This post follows a nanobody, a small single-domain antibody, as it is changed a mutation or two at a time against an RNA-binding protein from the Terrabacteria group of bacteria. Every complex here is a predicted structure, and the verdicts on binding are computed from such models, not measured at the bench.

The target's sequence: MIKLEIDTPYITLQQALKLSGIIGSGGSAKAILQQNLVLVNDIPEQRRGRKLIPGDQVIVFDETLLIEKSNHEH

The starting nanobody's sequence: EVQLVESGGGLVQAGGSLRLSCAASGRTSSIYAMGWFRQAPGKERTFVARILWDSGSIYYADSVKGRFTISRDNAKNTVYLQMNSLKPEDTAIYYCAALILSRTGTLSLYWGQGTQVTVSS

This is the structural model for those sequences.
């Protein structure tokens, strides 16, 4: 499980997947999303622009990504 | 905490080139990845390129592949984006992003302030 802290109101699904490298050079994010292989809060998500907020969970392949709110005192 | 400072944006004619820089400062204990996104007026912020810090693995959006080159300077905690053969559709605010890995395994996402790139025909 990967915890991703953000200090913005949201991050889009594309931003999270592309920047983290979960969807690496081996696959297109569009194709993976269109095949219902990505779940947001246990529901298939096909929109790369889906806004993820703190508390949201993304499941893709064997990876789980948990979106968390950043603490300013880090 | 981490601050990202972008530079290198500006106005350029189509076919021209610009080089963007983004320096990470502050508590940069372990950079996991850095990259670039862009946002045109009225559009969503979209992926441009990223580099994984340890492996150097690079990935580009299809729309910039062959024209843009991402690179890094590990000693300066800096990522670069060389933009060649610029087109009017490349006009956007370009944002630097970084994932910083804590010693507990949490990735923290930071964004820069953005730098405007304007490509005139």

Residues are numbered sequentially along each chain, so the nanobody's numbers may differ from standard antibody schemes.

In the starting model, the nanobody's third loop, CDR3, lies along a target strand. Binder L107 and L109 pair backbone to backbone with target K3 and E5, while their side chains rest on I2 and on I6 and I11. Binder S108, between them, hydrogen-bonds to E5. Around target L19 gather binder F37, R50 and L99, and R50 also hydrogen-bonds to the backbone of K18. Binder Y32 reaches S20, Y59 covers K18 and S25, and framework residues F47 and W111 touch K18 and Q15. Each mutant below is compared with the baseline, meaning the best design so far.

What happens if a tyrosine goes in at one position and comes out at another? The G35Y/Y59N mutant puts a large ring where binder G35, in CDR1, only grazes target L19, and swaps the CDR2 tyrosine lying over K18 and S25 for a smaller, polar asparagine. The mutant ranks lower than the baseline, which stays as it was. The model finds no placement it can trust, so no new contacts can be read. Crowding at 35 and lost surface at 59 are both plausible causes, and this pair can't separate them.

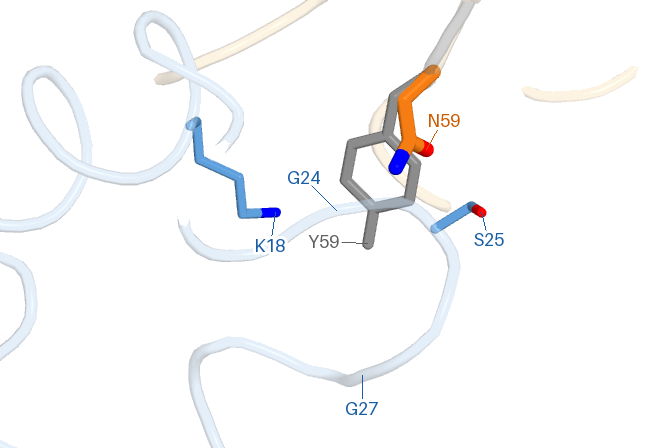
Y59N laid onto the earlier pose, with the old side chain in gray, the new one in orange and target residues K18, G24, S25 and G27 in blue. Here and below, any dashes link polar atoms that lie close in one sampled model; the text counts only contacts that most of the models share.

Can the middle of the strand-pairing loop take a proline? S108P replaces the CDR3 serine that hydrogen-bonds to target E5. The mutation is predicted to be harmful, and the baseline is kept. The interface is no longer confidently placed. Proline's rigid ring probably restricts a loop that needs a particular shape to pair with the target.

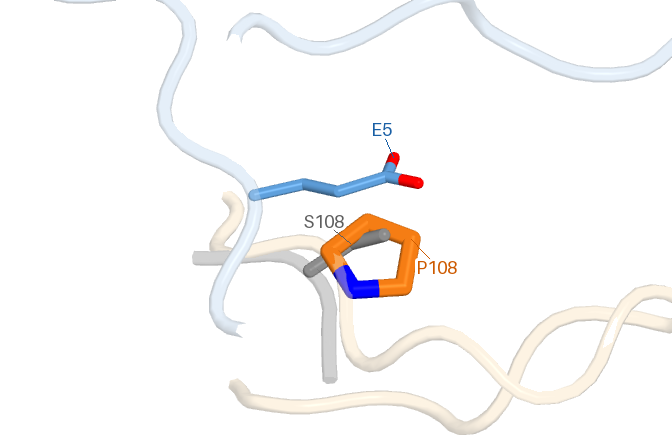
S108P beside target residue E5.

Is there room for a slightly bigger side chain in CDR1? A33V adds two methyl groups to a binder alanine that lightly touches target L19. Predicted affinity decreases, so A33 remains. The model gives no reliable view of V33 at the interface. The likeliest reading is that even this modest bulk is too much beside L19.

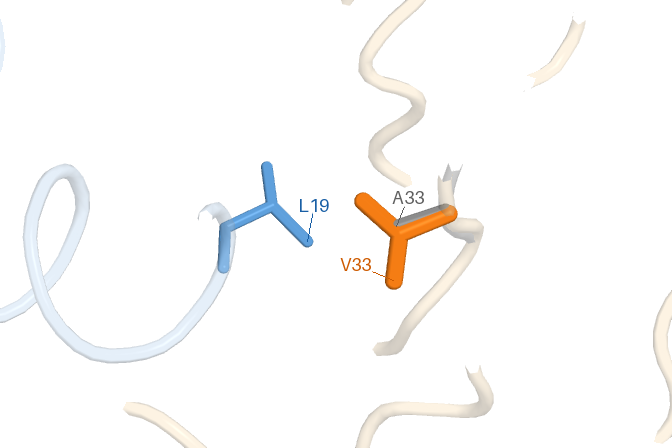
A33V laid onto the earlier pose, near target residue L19.

Could a long, charged side chain do more than serine at 108? The R27T/S108R mutant tests this while also trimming R27, a CDR1 residue with only a glancing contact to target H74. The starting S108 has its hydrogen bond to E5. The pair is predicted to be harmless, ranking about level with the baseline, and is not carried forward. R108 forms a salt bridge with target D7, hydrogen-bonds to S70 and H72, and lies against E5 and H72; binder T106 also gains a hydrogen bond to E5, while T27 touches nothing steadily. The contacts don't explain why so many additions bring no predicted gain.

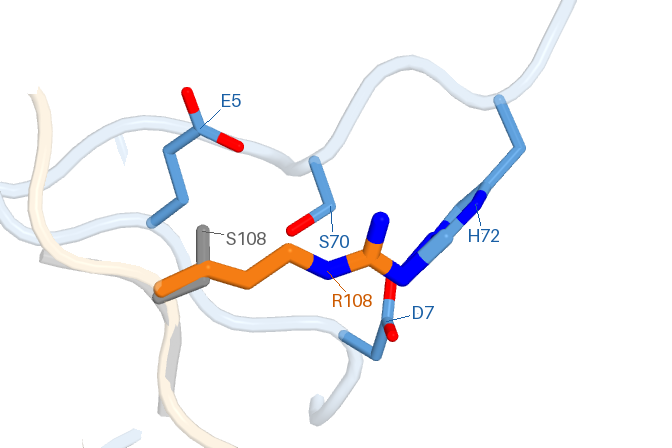
S108R with target residues E5, D7, S70 and H72.

What if two neighboring CDR3 residues both become arginine? In the L107R/S108R mutant, the first mutation replaces a leucine that sits on target I2 and pairs through its backbone with K3 and E5; the second again replaces the serine bonded to E5. The mutant is expected to bind about as well as the baseline, which is left unchanged. R107 keeps the contact with I2 and the backbone pairing, and adds a hydrogen bond to the backbone of S20. R108 now only rests on E5, without the salt bridge seen before. Elsewhere, binder L99 trades S20 for L4, and Y59 and T106 gain hydrogen bonds to the backbone of G27 and to E5. Arginine's long carbon chain probably lets it stay against I2 despite its charge.

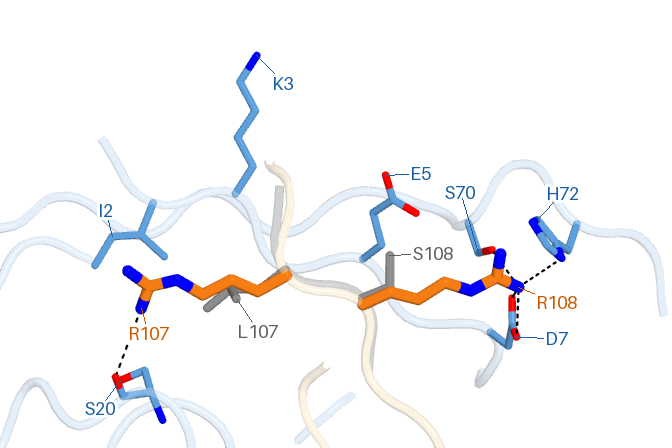
L107R and S108R among target residues I2, K3, E5, D7, S20, S70 and H72.

Would a greasy side chain at 35 suit greasy L19? G35I tests the position alone, replacing the CDR1 glycine that just brushes this target leucine. The mutant ranks lower, and the glycine stays. Again the complex has no dependable placement. Isoleucine matches L19 in polarity, so size is the more likely problem.

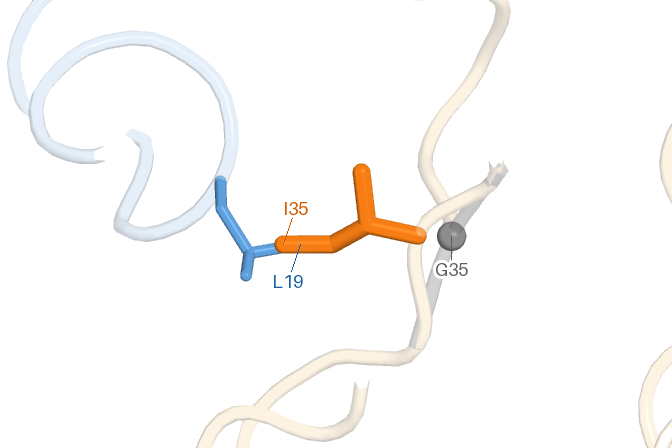
G35I laid onto the earlier pose, beside target residue L19.

Can the interface do with less bulk at two places? The Y59S/T106A mutant trims the CDR2 tyrosine over K18 and S25, and a CDR3 threonine that rests on K3 and E5. The mutant ranks far higher, and both mutations join the baseline. S59 hydrogen-bonds to target K18 and to the backbone of G24, A106 still rests on K3 and E5, and L99 loses its contact with S20. A small hydroxyl may suit this polar edge better than a large ring, but the pair doesn't show how much each mutation contributes.

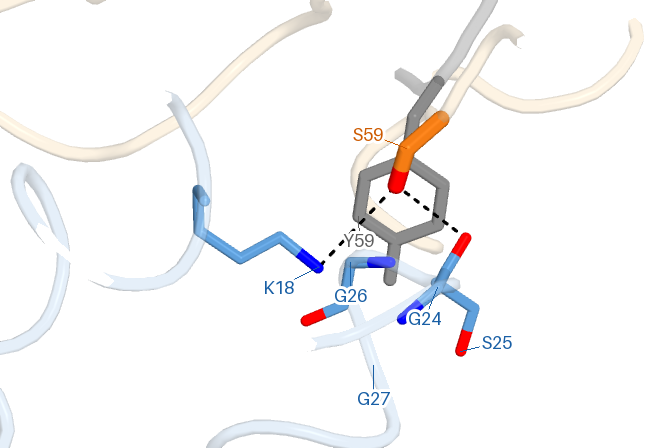
Y59S with target residues K18, G24, S25, G26 and G27.

What does an aromatic ring do at the end of the strand pairing? The L109F/Y110H mutant enlarges a CDR3 leucine that sits on I6 and I11 and pairs with E5 through its backbone. It also changes Y110, which only skims H72. Predicted affinity increases, and both mutations are carried forward. F109 keeps the backbone pairing and now rests on target L4, I11, Q15 and L19, while H110 has no steady partner. Framework residue E44 gains a hydrogen bond to Y10 and also touches T12. Binder A97 loses L19, and S108 loses its hydrogen bond to E5, so that bond does not seem essential. The likely benefit is the larger apolar surface at 109, though Y110H came along with it.

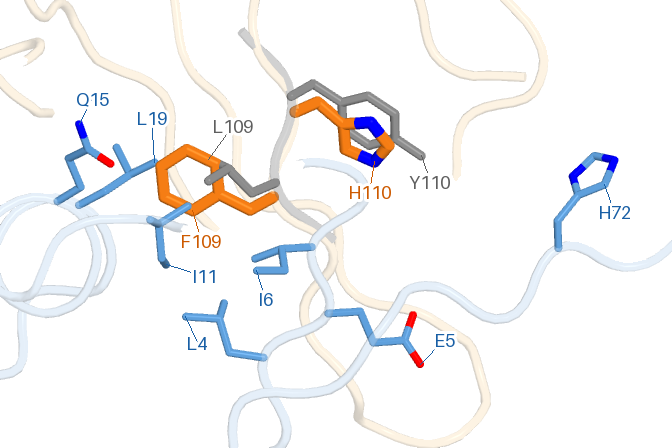
L109F and Y110H with target residues L4, E5, I6, I11, Q15, L19 and H72.

Does any ring work at 109? F109H keeps a ring but makes it smaller and more polar, in place of the phenylalanine resting on L4, I11, Q15 and L19. The mutation is predicted to be very harmful, and F109 stays. The binder loses its well-defined placement. Since this is a single change, the drop belongs to histidine, whose polarity is a poor match for a mostly greasy pocket.

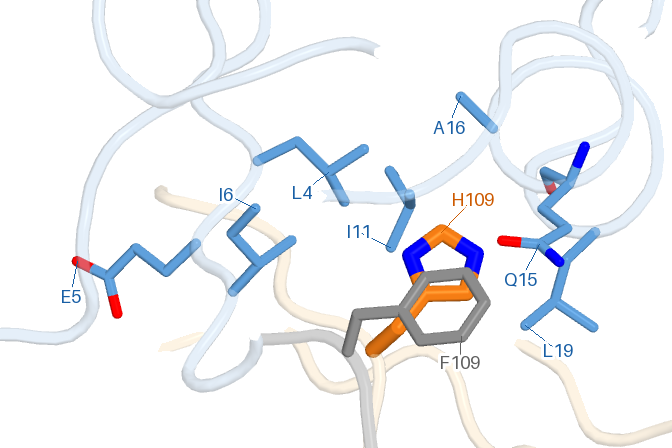
F109H laid onto the earlier pose, among target residues L4, E5, I6, I11, Q15, A16 and L19.

How much greasy surface can CDR3 give up? The L107A/F109L mutant shortens the leucine on I2 to alanine and returns 109 to leucine. Both residues also pair with the target strand through their backbones. The result is expected to be a far weaker binder, and the baseline holds. No trustworthy interface remains to inspect. Leucine at 109 served in earlier baselines, so the loss of apolar surface at 107 is a reasonable suspect, but the pair leaves that unproven.

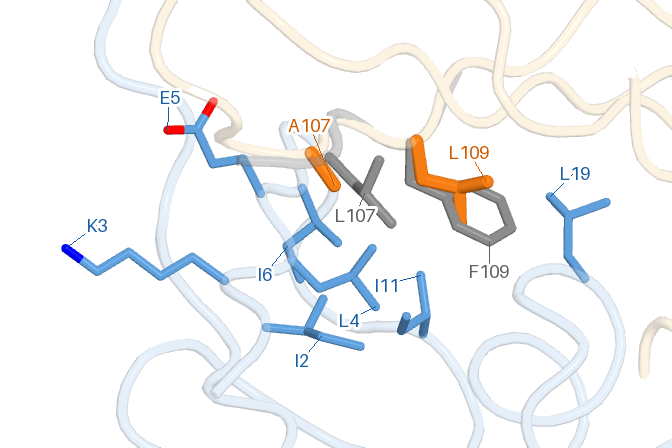
L107A and F109L laid onto the earlier pose, with target residues I2, K3, L4, E5, I6, I11 and L19.

Could tryptophan replace the arginine in the center? The R50W/L99V mutant removes the CDR2 side chain that hydrogen-bonds to the backbone of K18 and lies on L19. It also shortens the CDR3 leucine resting on L19 and S20. The mutant ranks far lower, and neither mutation is kept. This time the binder moves to another site, where W50 rests on target L37, L39 and P44 and hydrogen-bonds to the backbone of D42, and V99 only grazes L37 and L39. The large, greasy tryptophan may favor that other apolar patch, though L99V could also loosen the original grip.

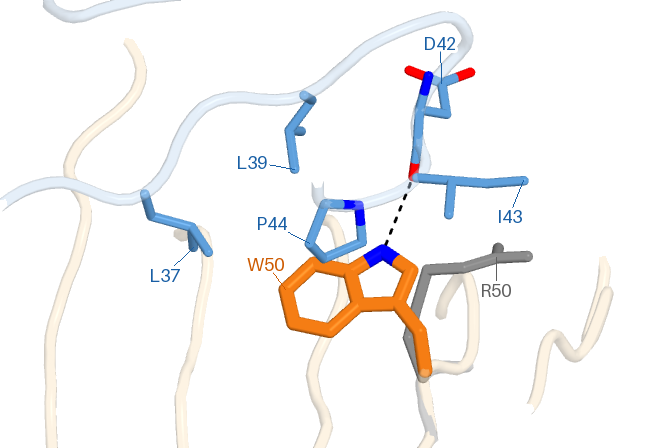
R50W in the new pose, with the old binder laid onto it and target residues L37, L39, D42, I43 and P44.

Is a positive charge welcome near K18? The S59K/L99P mutant swaps the serine that hydrogen-bonds to K18 and touches S25 for lysine, and the leucine on L19 and S20 for proline. Predicted affinity decreases sharply, so S59 and L99 stay. The model offers no firm placement for the mutant. Lysine facing target K18 would put like charges together, and proline may strain CDR3; either could be responsible.

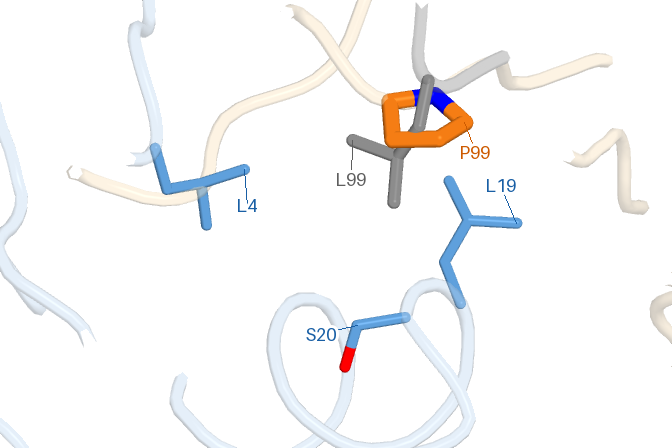
L99P laid onto the earlier pose, with target residues L4, L19 and S20.

What about gentler swaps in the greasy center? The L99I/F109Y mutant reshapes the leucine on L19 and S20, and adds a hydroxyl to the phenylalanine on L4, I11, Q15 and L19. The combination is predicted to be strongly harmful, and the baseline keeps both original residues. The model cannot settle the complex. A polar hydroxyl among apolar neighbors is one likely cost, but the share due to L99I is unknown.

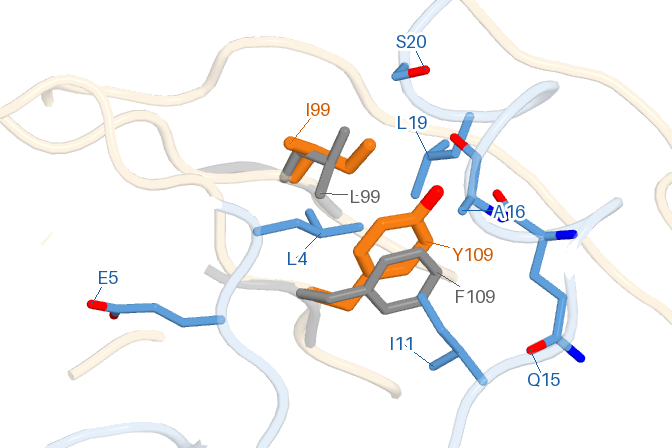
L99I and F109Y laid onto the earlier pose, with target residues L4, E5, I11, Q15, A16, L19 and S20.

Can the polar rim swap its chemistry? The Y32Q/S59L mutant replaces the CDR1 tyrosine lying on S20 with glutamine, and the serine bonded to K18 with leucine. It ranks far lower, leaving the baseline intact. There is no reliable interface left to read. Leucine cannot make the side-chain hydrogen bond that serine makes to K18, and glutamine lacks tyrosine's ring, so both changes are suspects.

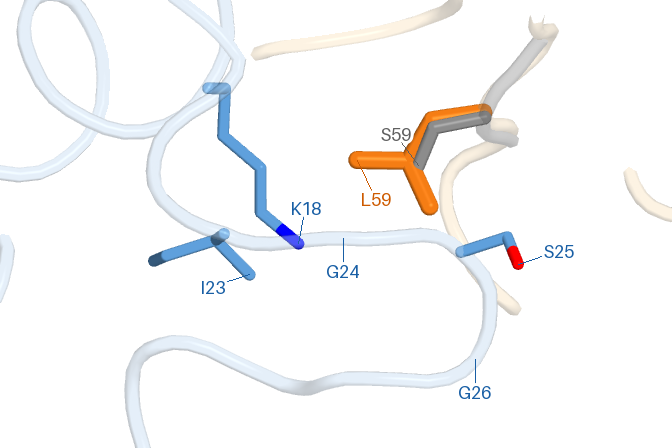
S59L with target residues K18, I23, G24, S25 and G26.

Does a residue that touches nothing matter? L101R changes a CDR3 leucine with no steady contact to the target. The mutant is expected to be a stronger binder, and R101 enters the baseline. Yet the arginine has no steady contact with the target either. The contacts give no reason for the gain.

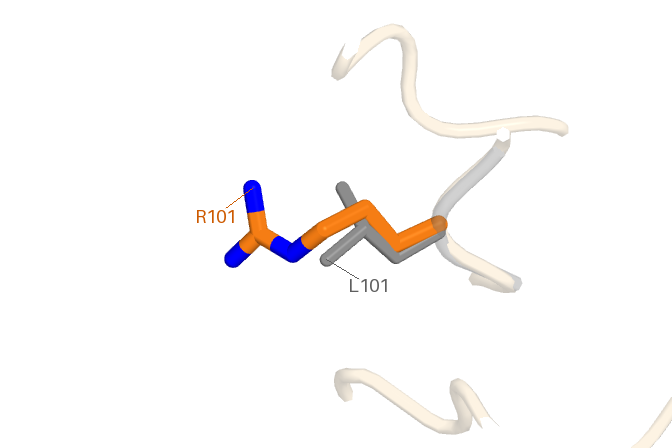
L101R in CDR3, with no target residue close enough to be drawn.

Can a small residue beside L19 become polar? A98S adds a hydroxyl to a CDR3 alanine that lightly touches this target leucine. The mutation is predicted to be harmless, ranking about even, and A98 is retained. S98 makes the same light contact with L19, probably because serine is nearly as small as alanine.

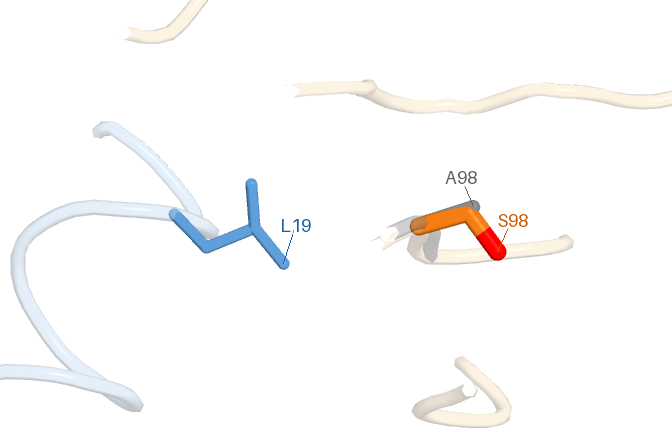
A98S beside target residue L19.

Does tryptophan at 50 fare differently with another partner? The R50W/S108N mutant again removes the arginine bonded to the backbone of K18, which now rests on both L19 and G21. It also turns S108, by now only grazing E5, into asparagine. The mutant is expected to be a far weaker binder, and the baseline stands. No dependable pose emerges, not even the alternative site seen earlier. Tryptophan lacks arginine's charge and flexible reach, a likely handicap here, although S108N is not ruled out.

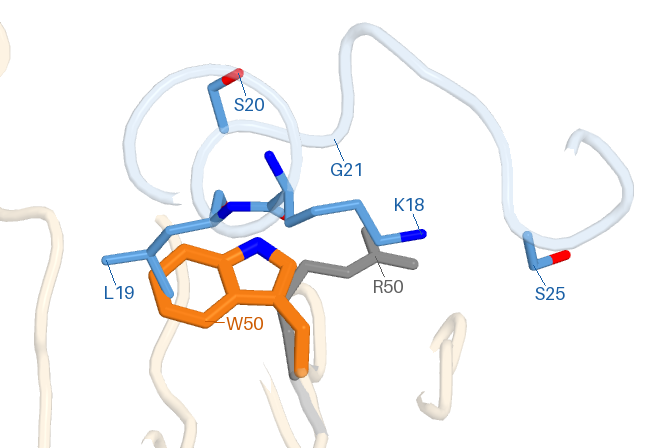
R50W laid onto the earlier pose, with target residues K18, L19, S20, G21 and S25.

What if 35 takes a polar ring and a nearby leucine changes shape? In the G35H/L52I mutant, the glycine lightly touches L19, and the CDR2 leucine brushes L19, S20 and G21. The pair is predicted to be very harmful, and the baseline is unchanged. The model again gives no settled placement. Histidine's bulk at 35 is a likely cause, with L52I's part unresolved.

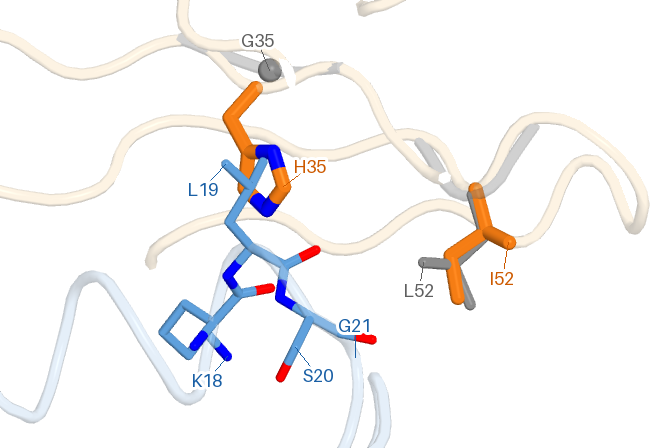
G35H and L52I laid onto the earlier pose, with target residues K18, L19, S20 and G21.

The best design therefore carries Y59S, L101R, T106A, L109F and Y110H, and ranks far higher than the starting nanobody.

The final nanobody's sequence: EVQLVESGGGLVQAGGSLRLSCAASGRTSSIYAMGWFRQAPGKERTFVARILWDSGSISYADSVKGRFTISRDNAKNTVYLQMNSLKPEDTAIYYCAALIRSRTGALSFHWGQGTQVTVSS

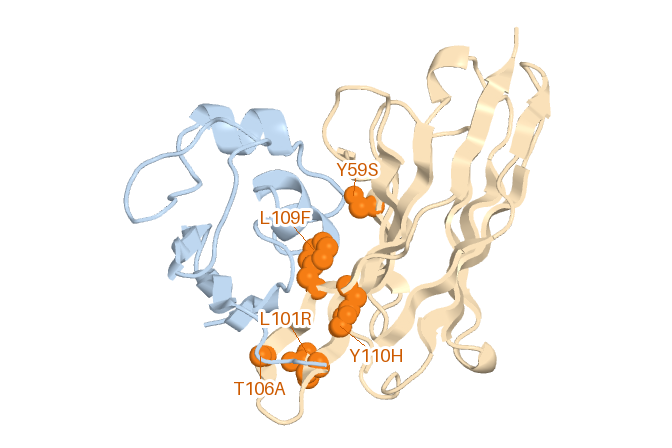
The whole final complex, with the target in pale blue, the binder in pale orange and the side chains that differ from the start as orange spheres.

What does this target want from a binder? The predictions favor a CDR3 that pairs with the strand at K3 and E5 through the backbone of 107 and 109, and fills the greasy surface beside it. Position 109 wants a large apolar side chain: phenylalanine sits in the best design, and histidine alone is predicted to be very harmful. Tyrosine also does badly there, though only alongside L99I. Leucine suits 107, against I2; arginine is tolerated beside S108R, while alanine appears only in a failing pair. Leucine at 99 is the safest choice against L19, since every mutant that changes it ranks far lower, always with a partner mutation.

Near L19, CDR1 should stay small. Valine at 33 and isoleucine at 35 are each predicted to be harmful on their own. Arginine at 50 looks valuable for its hydrogen bond to the backbone of K18 and its contact with L19, and tryptophan does badly there in both pairs tried. At 59, beside K18, the predictions favor a small hydroxyl-bearing serine; asparagine, lysine and leucine all appear in lower-ranking pairs. Position 108 accepts arginine without gain, but proline is best avoided. Finally, extra contacts don't guarantee a better rank, and R101 is a reminder that a predicted gain can come without any visible contact at all.